Antibody variants against the bacterial toxin RelE

The target is RelE, the toxin of a bacterial addiction module, or toxin-antitoxin pair. Its sequence is: MYEIIIKKSALKELRNIPKTLRLQIITKIDELASDLRPQGVKKLESSKNDYRIRVGDFRIVYQIYDDRLIIDVIKVAHRREVYKNK

The site lies in the N-terminal part of the protein. It is mostly helical surface, joined by a strand and the very start of the chain, and it mixes hydrophobic and charged side chains.

The binder is an antibody Fv, whose starting sequence is: VH: QVQLVQSGAEVKKPGASVKVSCKASGYTFTTYAINWVRQATGQGLEWMGWIHLSKGWAGYAQKFQGRVTMTRNTSISTAYMELSSLRSEDTAVYYCARAPVFAFFGGLDYWGQGTTVTVSS VL: QSVLTQPPSVSAAPGQKVTISCSGSSSNYDPNFVSWYQQLPGTAPKLLIYDIDDRHSGIPDRFSGSKSGTSATLGITGLQTGDEADYYCGTRAQDSLTNLVFGGGTKLTVL

Binder residues are marked heavy or light and numbered sequentially along each chain, while residues with no chain name belong to RelE. All structures and changes in binding described here come from computer prediction, and none has been measured in a laboratory.

Q: What happens to the starting design with leucine in place of heavy Thr31 and glutamine in place of heavy Asp109?

A: Predicted binding is about the same, so the start remains the running best. The threonine rests against Thr27 and the aspartate grazes Lys19, whereas neither replacement keeps a steady contact. Light Asp54 gains a salt bridge to Lys19, which may offset those losses.

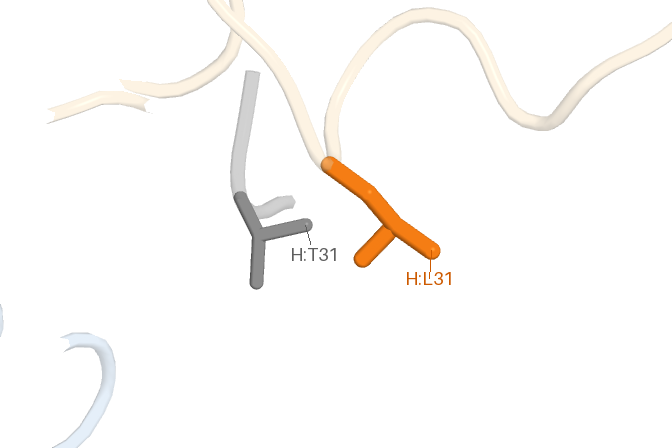
Leucine in place of heavy Thr31, with the old side chain gray and the new one orange; target residues, blue in close-ups, are too distant to appear here. Each close-up shows one of several predicted models, with close polar atoms joined by dashes; only those that persist from model to model count as bonds in the text.

Q: How does tyrosine do in place of heavy Lys55?

A: It makes little difference to predicted binding and is not kept. The lysine donates a hydrogen bond to the backbone of Asp30. The mutant's pose is uncertain, so it is unclear whether tyrosine offers anything in exchange.

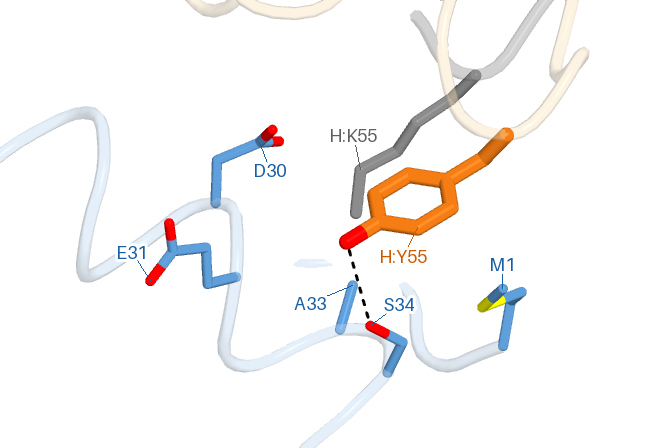
Tyrosine in place of heavy Lys55, with RelE's Met1, Asp30, Glu31, Ala33 and Ser34.

Q: And tyrosine in place of light Asn32?

A: This mutant is predicted to bind more weakly than the start. The asparagine is linked to Arg15 by a backbone hydrogen bond, and with tyrosine the complex has no dependable geometry. The larger ring may disturb how this loop sits.

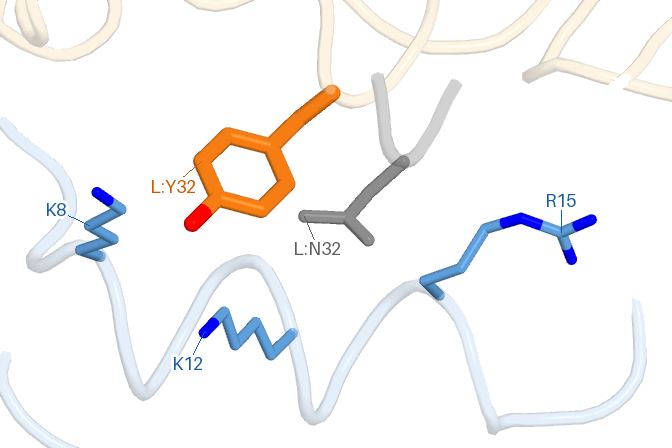
Tyrosine in place of light Asn32, with RelE's Lys8, Lys12 and Arg15.

Q: What does glutamate do in place of light Arg92?

A: The modelled interface deteriorates, and arginine stays. It only brushes Leu11, and the mutant cannot be placed reliably, so direct contacts explain little. Reversing the charge might unsettle the neighbouring antibody loops.

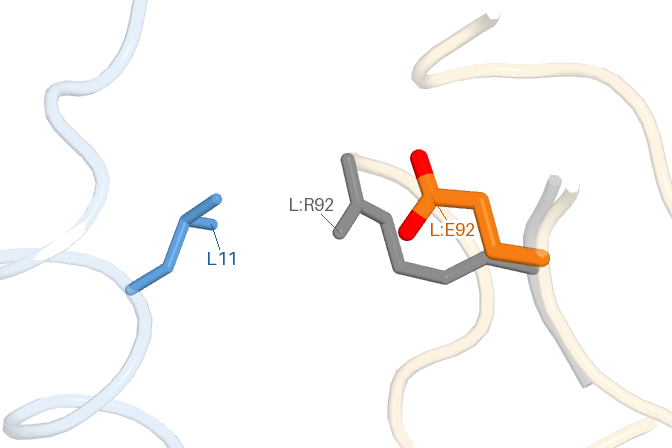
Glutamate in place of light Arg92, with RelE's Leu11.

Q: What follows from arginine in place of heavy Trp57?

A: The mutant is predicted to bind more tightly and becomes the running best. Tryptophan lies against Met1 and Ala33. Arginine gives up Ala33, keeps Met1 and adds a salt bridge to Asp30. Its long side chain probably suits this spot because it can provide some nonpolar contact while carrying a positive charge to an acidic residue.

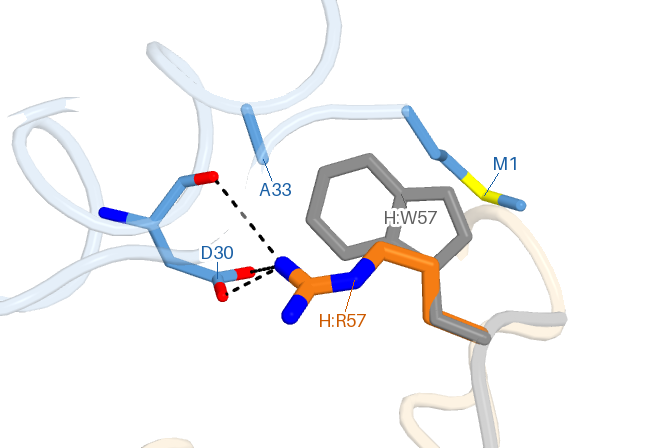
Arginine in place of heavy Trp57, with RelE's Met1, Asp30 and Ala33.

Q: What about arginine in place of heavy Phe102?

A: Binding is predicted to be weaker than for the running best. This CDR-H3 phenylalanine nestles among Ile6, Ile26, Ile29 and Asp30, while the mutant has no well-defined pose. Although Asp30 is close, the patch is mainly hydrophobic, and burying a charge among isoleucines is likely to be costly.

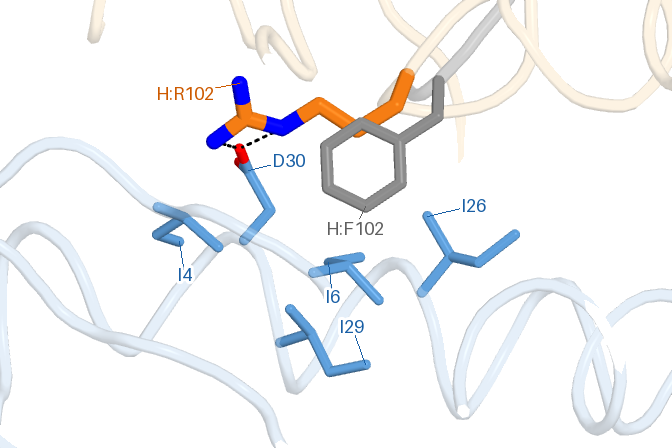
Arginine in place of heavy Phe102, with RelE's Ile4, Ile6, Ile26, Ile29 and Asp30.

Q: How does the design respond to aspartate in place of light Tyr50?

A: Its modelled interface deteriorates, so this framework tyrosine is retained. The ring lies against Lys19, and aspartate trades that contact for a salt bridge to the same lysine. Elsewhere, heavy Phe102 reaches Ile4 and light Asp30 pairs with Arg15. These gains do not account for the outcome, but an exposed ion pair may be worth less than a ring covering the lysine's hydrocarbon stem.

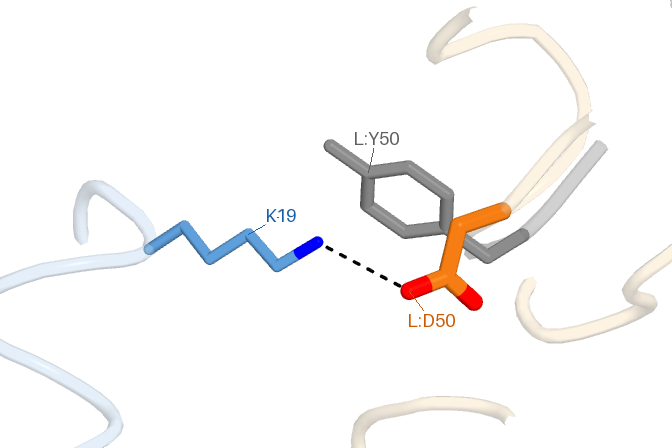
Aspartate in place of light Tyr50, with RelE's Lys19.

Q: What is the effect of tryptophan in place of heavy Val101, together with phenylalanine in place of light Tyr50?

A: The mutant is predicted to bind far more weakly and is set aside. Valine sits against Asp30 and tyrosine against Lys19, but no trustworthy arrangement emerges once both are replaced. Tryptophan may be too bulky for the valine's space, though the loss of the tyrosine hydroxyl could also contribute.

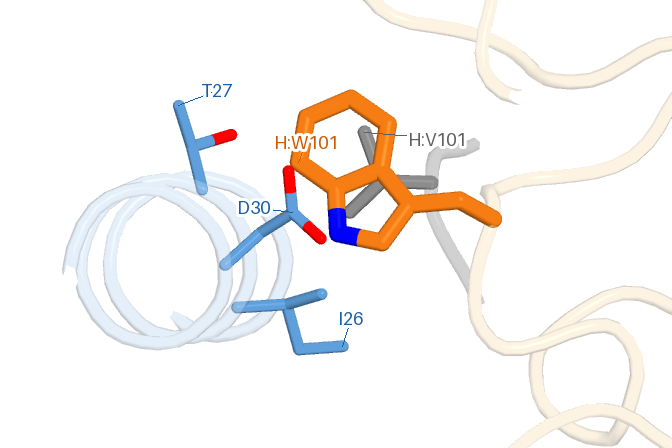
Tryptophan in place of heavy Val101, with RelE's Ile26, Thr27 and Asp30.

Q: What comes of lysine in place of heavy His52 and leucine in place of heavy Phe105?

A: The modelled interface improves greatly, and both substitutions join heavy Arg57 in the running best. Histidine touches Asp30 and hydrogen bonds to it, while lysine stays in contact and forms a salt bridge. Phenylalanine spans Leu11, Leu14, Arg15, Arg22 and Ile26, of which leucine retains only Arg22. A full positive charge beside Asp30 plausibly helps, and the smaller leucine may ease crowding, but neither is tested alone.

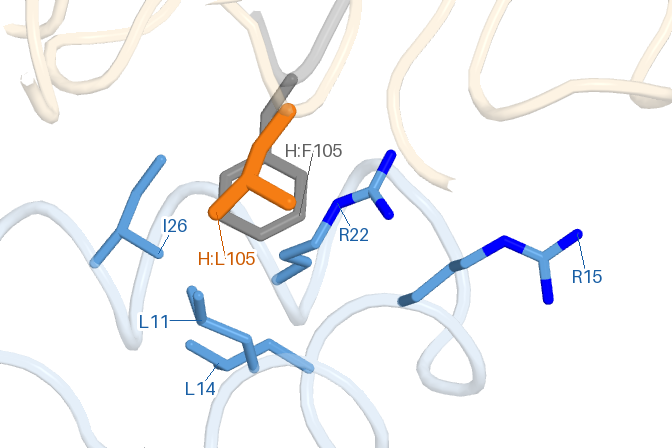
Leucine in place of heavy Phe105, with RelE's Leu11, Leu14, Arg15, Arg22 and Ile26.

Q: How does valine fare in place of heavy Tyr32?

A: Much weaker binding is predicted, and tyrosine stays. Its ring leans on Leu23, whereas the mutant's position on RelE is uncertain. Valine is hydrophobic too, but is probably too short to cover that leucine.

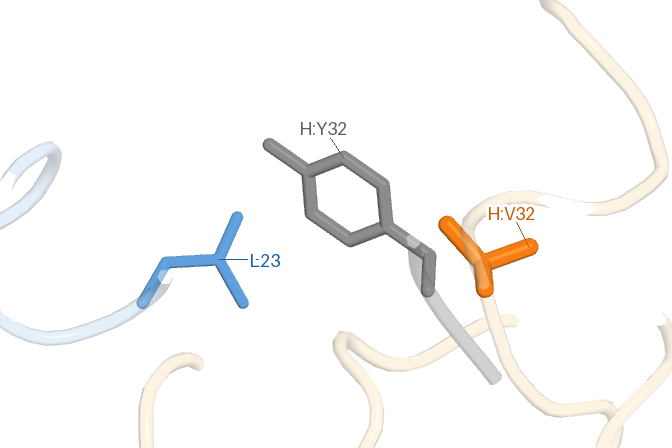
Valine in place of heavy Tyr32, with RelE's Leu23.

Q: What happens with lysine in place of heavy Phe102 and tyrosine in place of heavy Leu105?

A: The modelled interface deteriorates sharply, and neither is kept. In the running best, phenylalanine occupies the isoleucine patch and leucine meets Arg22; the mutant has no reliable pose. Lysine echoes the earlier arginine at heavy position 102, again suggesting that the patch tolerates positive charge poorly. Returning a large ring to heavy position 105 may share the blame.

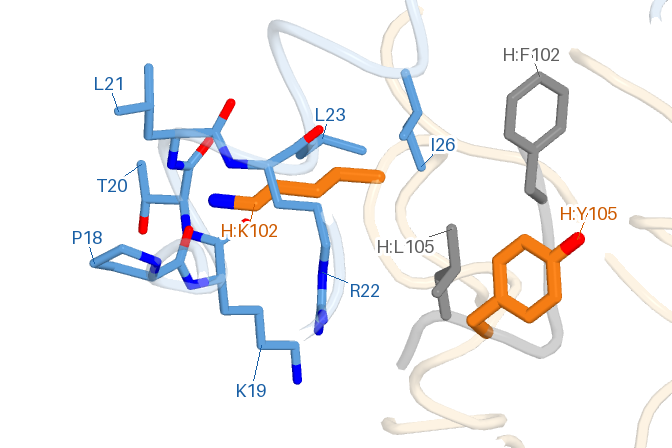
Lysine in place of heavy Phe102 and tyrosine in place of heavy Leu105, with RelE residues including Lys19, Arg22, Leu23 and Ile26.

Q: And glycine in place of heavy Asp109, with tyrosine in place of light Phe33?

A: This mutant is predicted to bind far more weakly than the running best. There, the aspartate forms a salt bridge with Lys19 and the phenylalanine contacts Leu11 and Arg15. The new contacts cannot be read with confidence. Glycine removes a charge and may loosen CDR-H3, while tyrosine brings a hydroxyl to a partly hydrophobic contact, so either could be responsible.

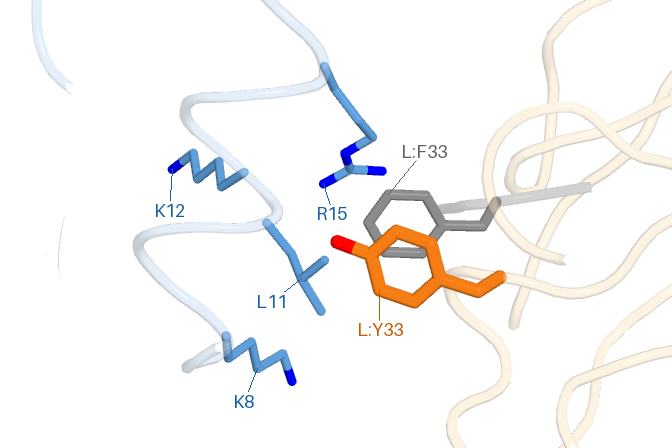
Tyrosine in place of light Phe33, with RelE's Lys8, Leu11, Lys12 and Arg15.

Q: What does glycine do in place of light Asp53?

A: Tighter binding is predicted, and this mutant takes over as the running best. The aspartate's salt bridge to Arg15 disappears, glycine makes no lasting contact, and light Asn32 loses its backbone hydrogen bond to Arg15. The contacts do not explain the gain. Glycine might let CDR-L2 adopt a more relaxed shape.

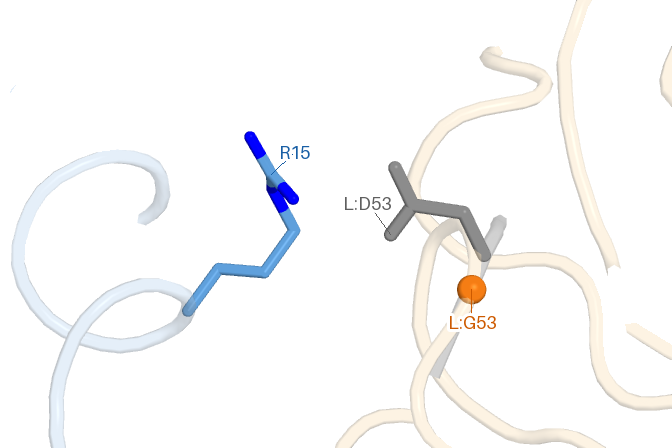
Glycine in place of light Asp53, with RelE's Arg15.

Q: What results from serine in place of heavy Asp109 and arginine in place of light Tyr50?

A: The mutant is predicted to bind more weakly and is dropped. The aspartate's contact with Lys19, marginal in this running best, is gone with serine. Arginine lies against Lys19 as tyrosine does, but puts two positive charges close together. Repulsion is a plausible cause, though the serine's part cannot be separated out.

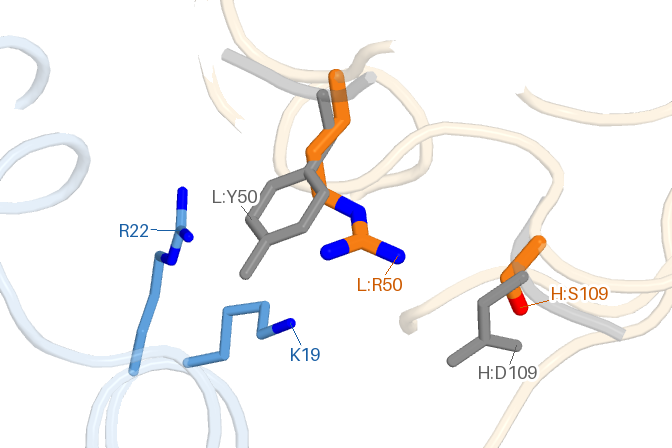
Arginine in place of light Tyr50 and serine in place of heavy Asp109, with RelE's Lys19 and Arg22.

Q: How does glutamine do in place of heavy Gly106?

A: The modelled interface deteriorates markedly, so glycine stays. Glycine is just within reach of Arg22, whereas glutamine skims Leu23 and the antibody shifts on the target. Light Asn32 gains a backbone hydrogen bond to Arg15, and light Asp51 and light Asp54 gain salt bridges to Arg15 and Lys19 respectively. However, heavy Tyr32 leaves Leu23 and heavy Phe102 leaves Ile6. The added side chain seems to displace hydrophobic contacts that the new polar ones cannot replace.

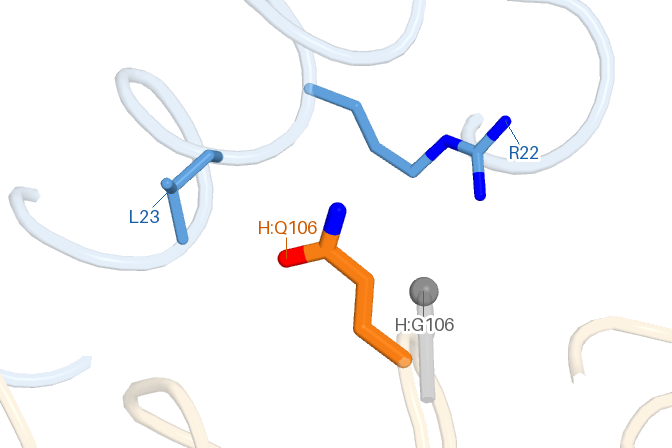
Glutamine in place of heavy Gly106, with RelE's Arg22 and Leu23.

Q: What about tyrosine in place of light Thr98?

A: Predicted binding is essentially unchanged, and the running best stands. Threonine has no regular contact with RelE, while tyrosine reaches Asp30 and hydrogen bonds to it. Heavy Lys55 meanwhile loses its hydrogen bond to Ser34, so gain and loss may cancel.

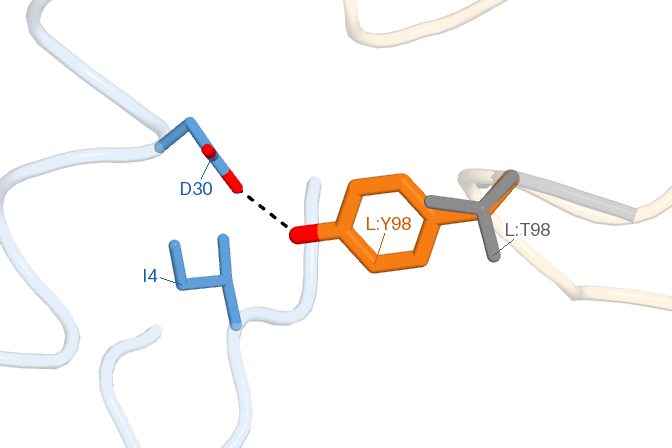
Tyrosine in place of light Thr98, with RelE's Ile4 and Asp30.

Q: What is the effect of tyrosine in place of light Ile52 and phenylalanine in place of light Arg92?

A: The mutant is predicted to bind much more weakly, and neither substitution is carried forward. Tyrosine rests on Arg15 as isoleucine does, and phenylalanine, like arginine, only grazes Leu11. Light Leu97 trades Ile4 for Leu11, heavy Phe102 picks up Ile4, and heavy Lys55 loses its bond to Ser34. These modest rearrangements do not explain so large a drop. Both mutants lacking light Arg92 do worse, which may point to a structural role for it.

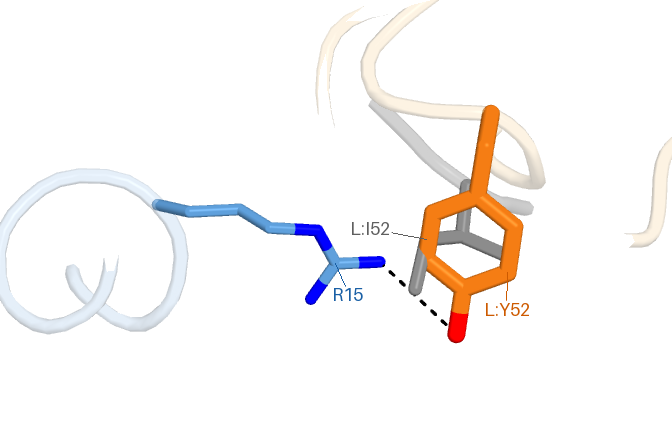
Tyrosine in place of light Ile52, with RelE's Arg15.

The best design overall has lysine in place of heavy His52, arginine in place of heavy Trp57, leucine in place of heavy Phe105 and glycine in place of light Asp53. Its interface is modelled with confidence, and it is predicted to bind far more tightly than the start. Its sequence is: VH: QVQLVQSGAEVKKPGASVKVSCKASGYTFTTYAINWVRQATGQGLEWMGWIKLSKGRAGYAQKFQGRVTMTRNTSISTAYMELSSLRSEDTAVYYCARAPVFAFLGGLDYWGQGTTVTVSS VL: QSVLTQPPSVSAAPGQKVTISCSGSSSNYDPNFVSWYQQLPGTAPKLLIYDIGDRHSGIPDRFSGSKSGTSATLGITGLQTGDEADYYCGTRAQDSLTNLVFGGGTKLTVL

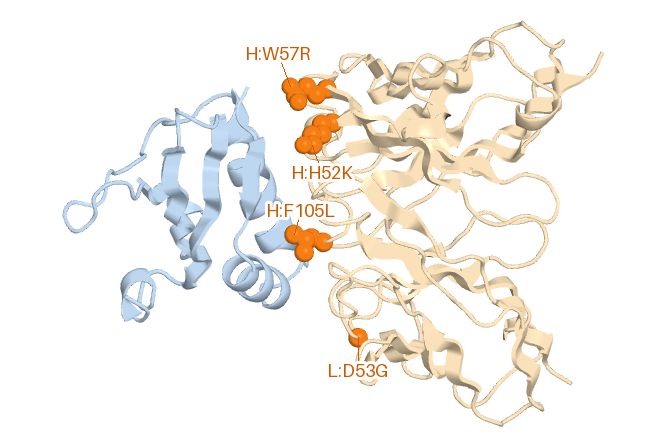
The whole final complex, with RelE pale blue, the antibody pale orange and the side chains that differ from the start as orange spheres.

Q: What does RelE want from a binder?

A: The predictions favor a hydrophobic centre with complementary charges around it. Heavy Phe102 supplies a ring for Ile6, Ile26 and Ile29, with the compact heavy Val101 beside it. Heavy Tyr32 covers Leu23, heavy Phe104 and light Phe33 meet Leu11, and light Leu97 contacts Ile4 and Ile6.

Near Asp30, they favor long, positive side chains in CDR-H2. In the final model heavy Lys52 holds the salt bridge, heavy Arg57 lies against Met1 and heavy Lys55 hydrogen bonds to Ser34. On the basic side of the site, light Asp51 pairs with Arg22, light Tyr50 offers its ring to Lys19, and light Asn32, Phe33, Asp51 and Ile52 surround Arg15. The favored design also has glycine at light 53 and heavy 106, leucine at heavy 105 and arginine at light 92.

The predictions argue against positive charge in the isoleucine patch, a short side chain at heavy 32, and added bulk at heavy 106 or light 32. Charge at light 50 and a large ring at heavy 101 also look unfavorable, though that evidence rests partly or wholly on paired substitutions. An extra salt bridge or hydrogen bond does not by itself promise tighter predicted binding, especially when it comes at the expense of hydrophobic contact.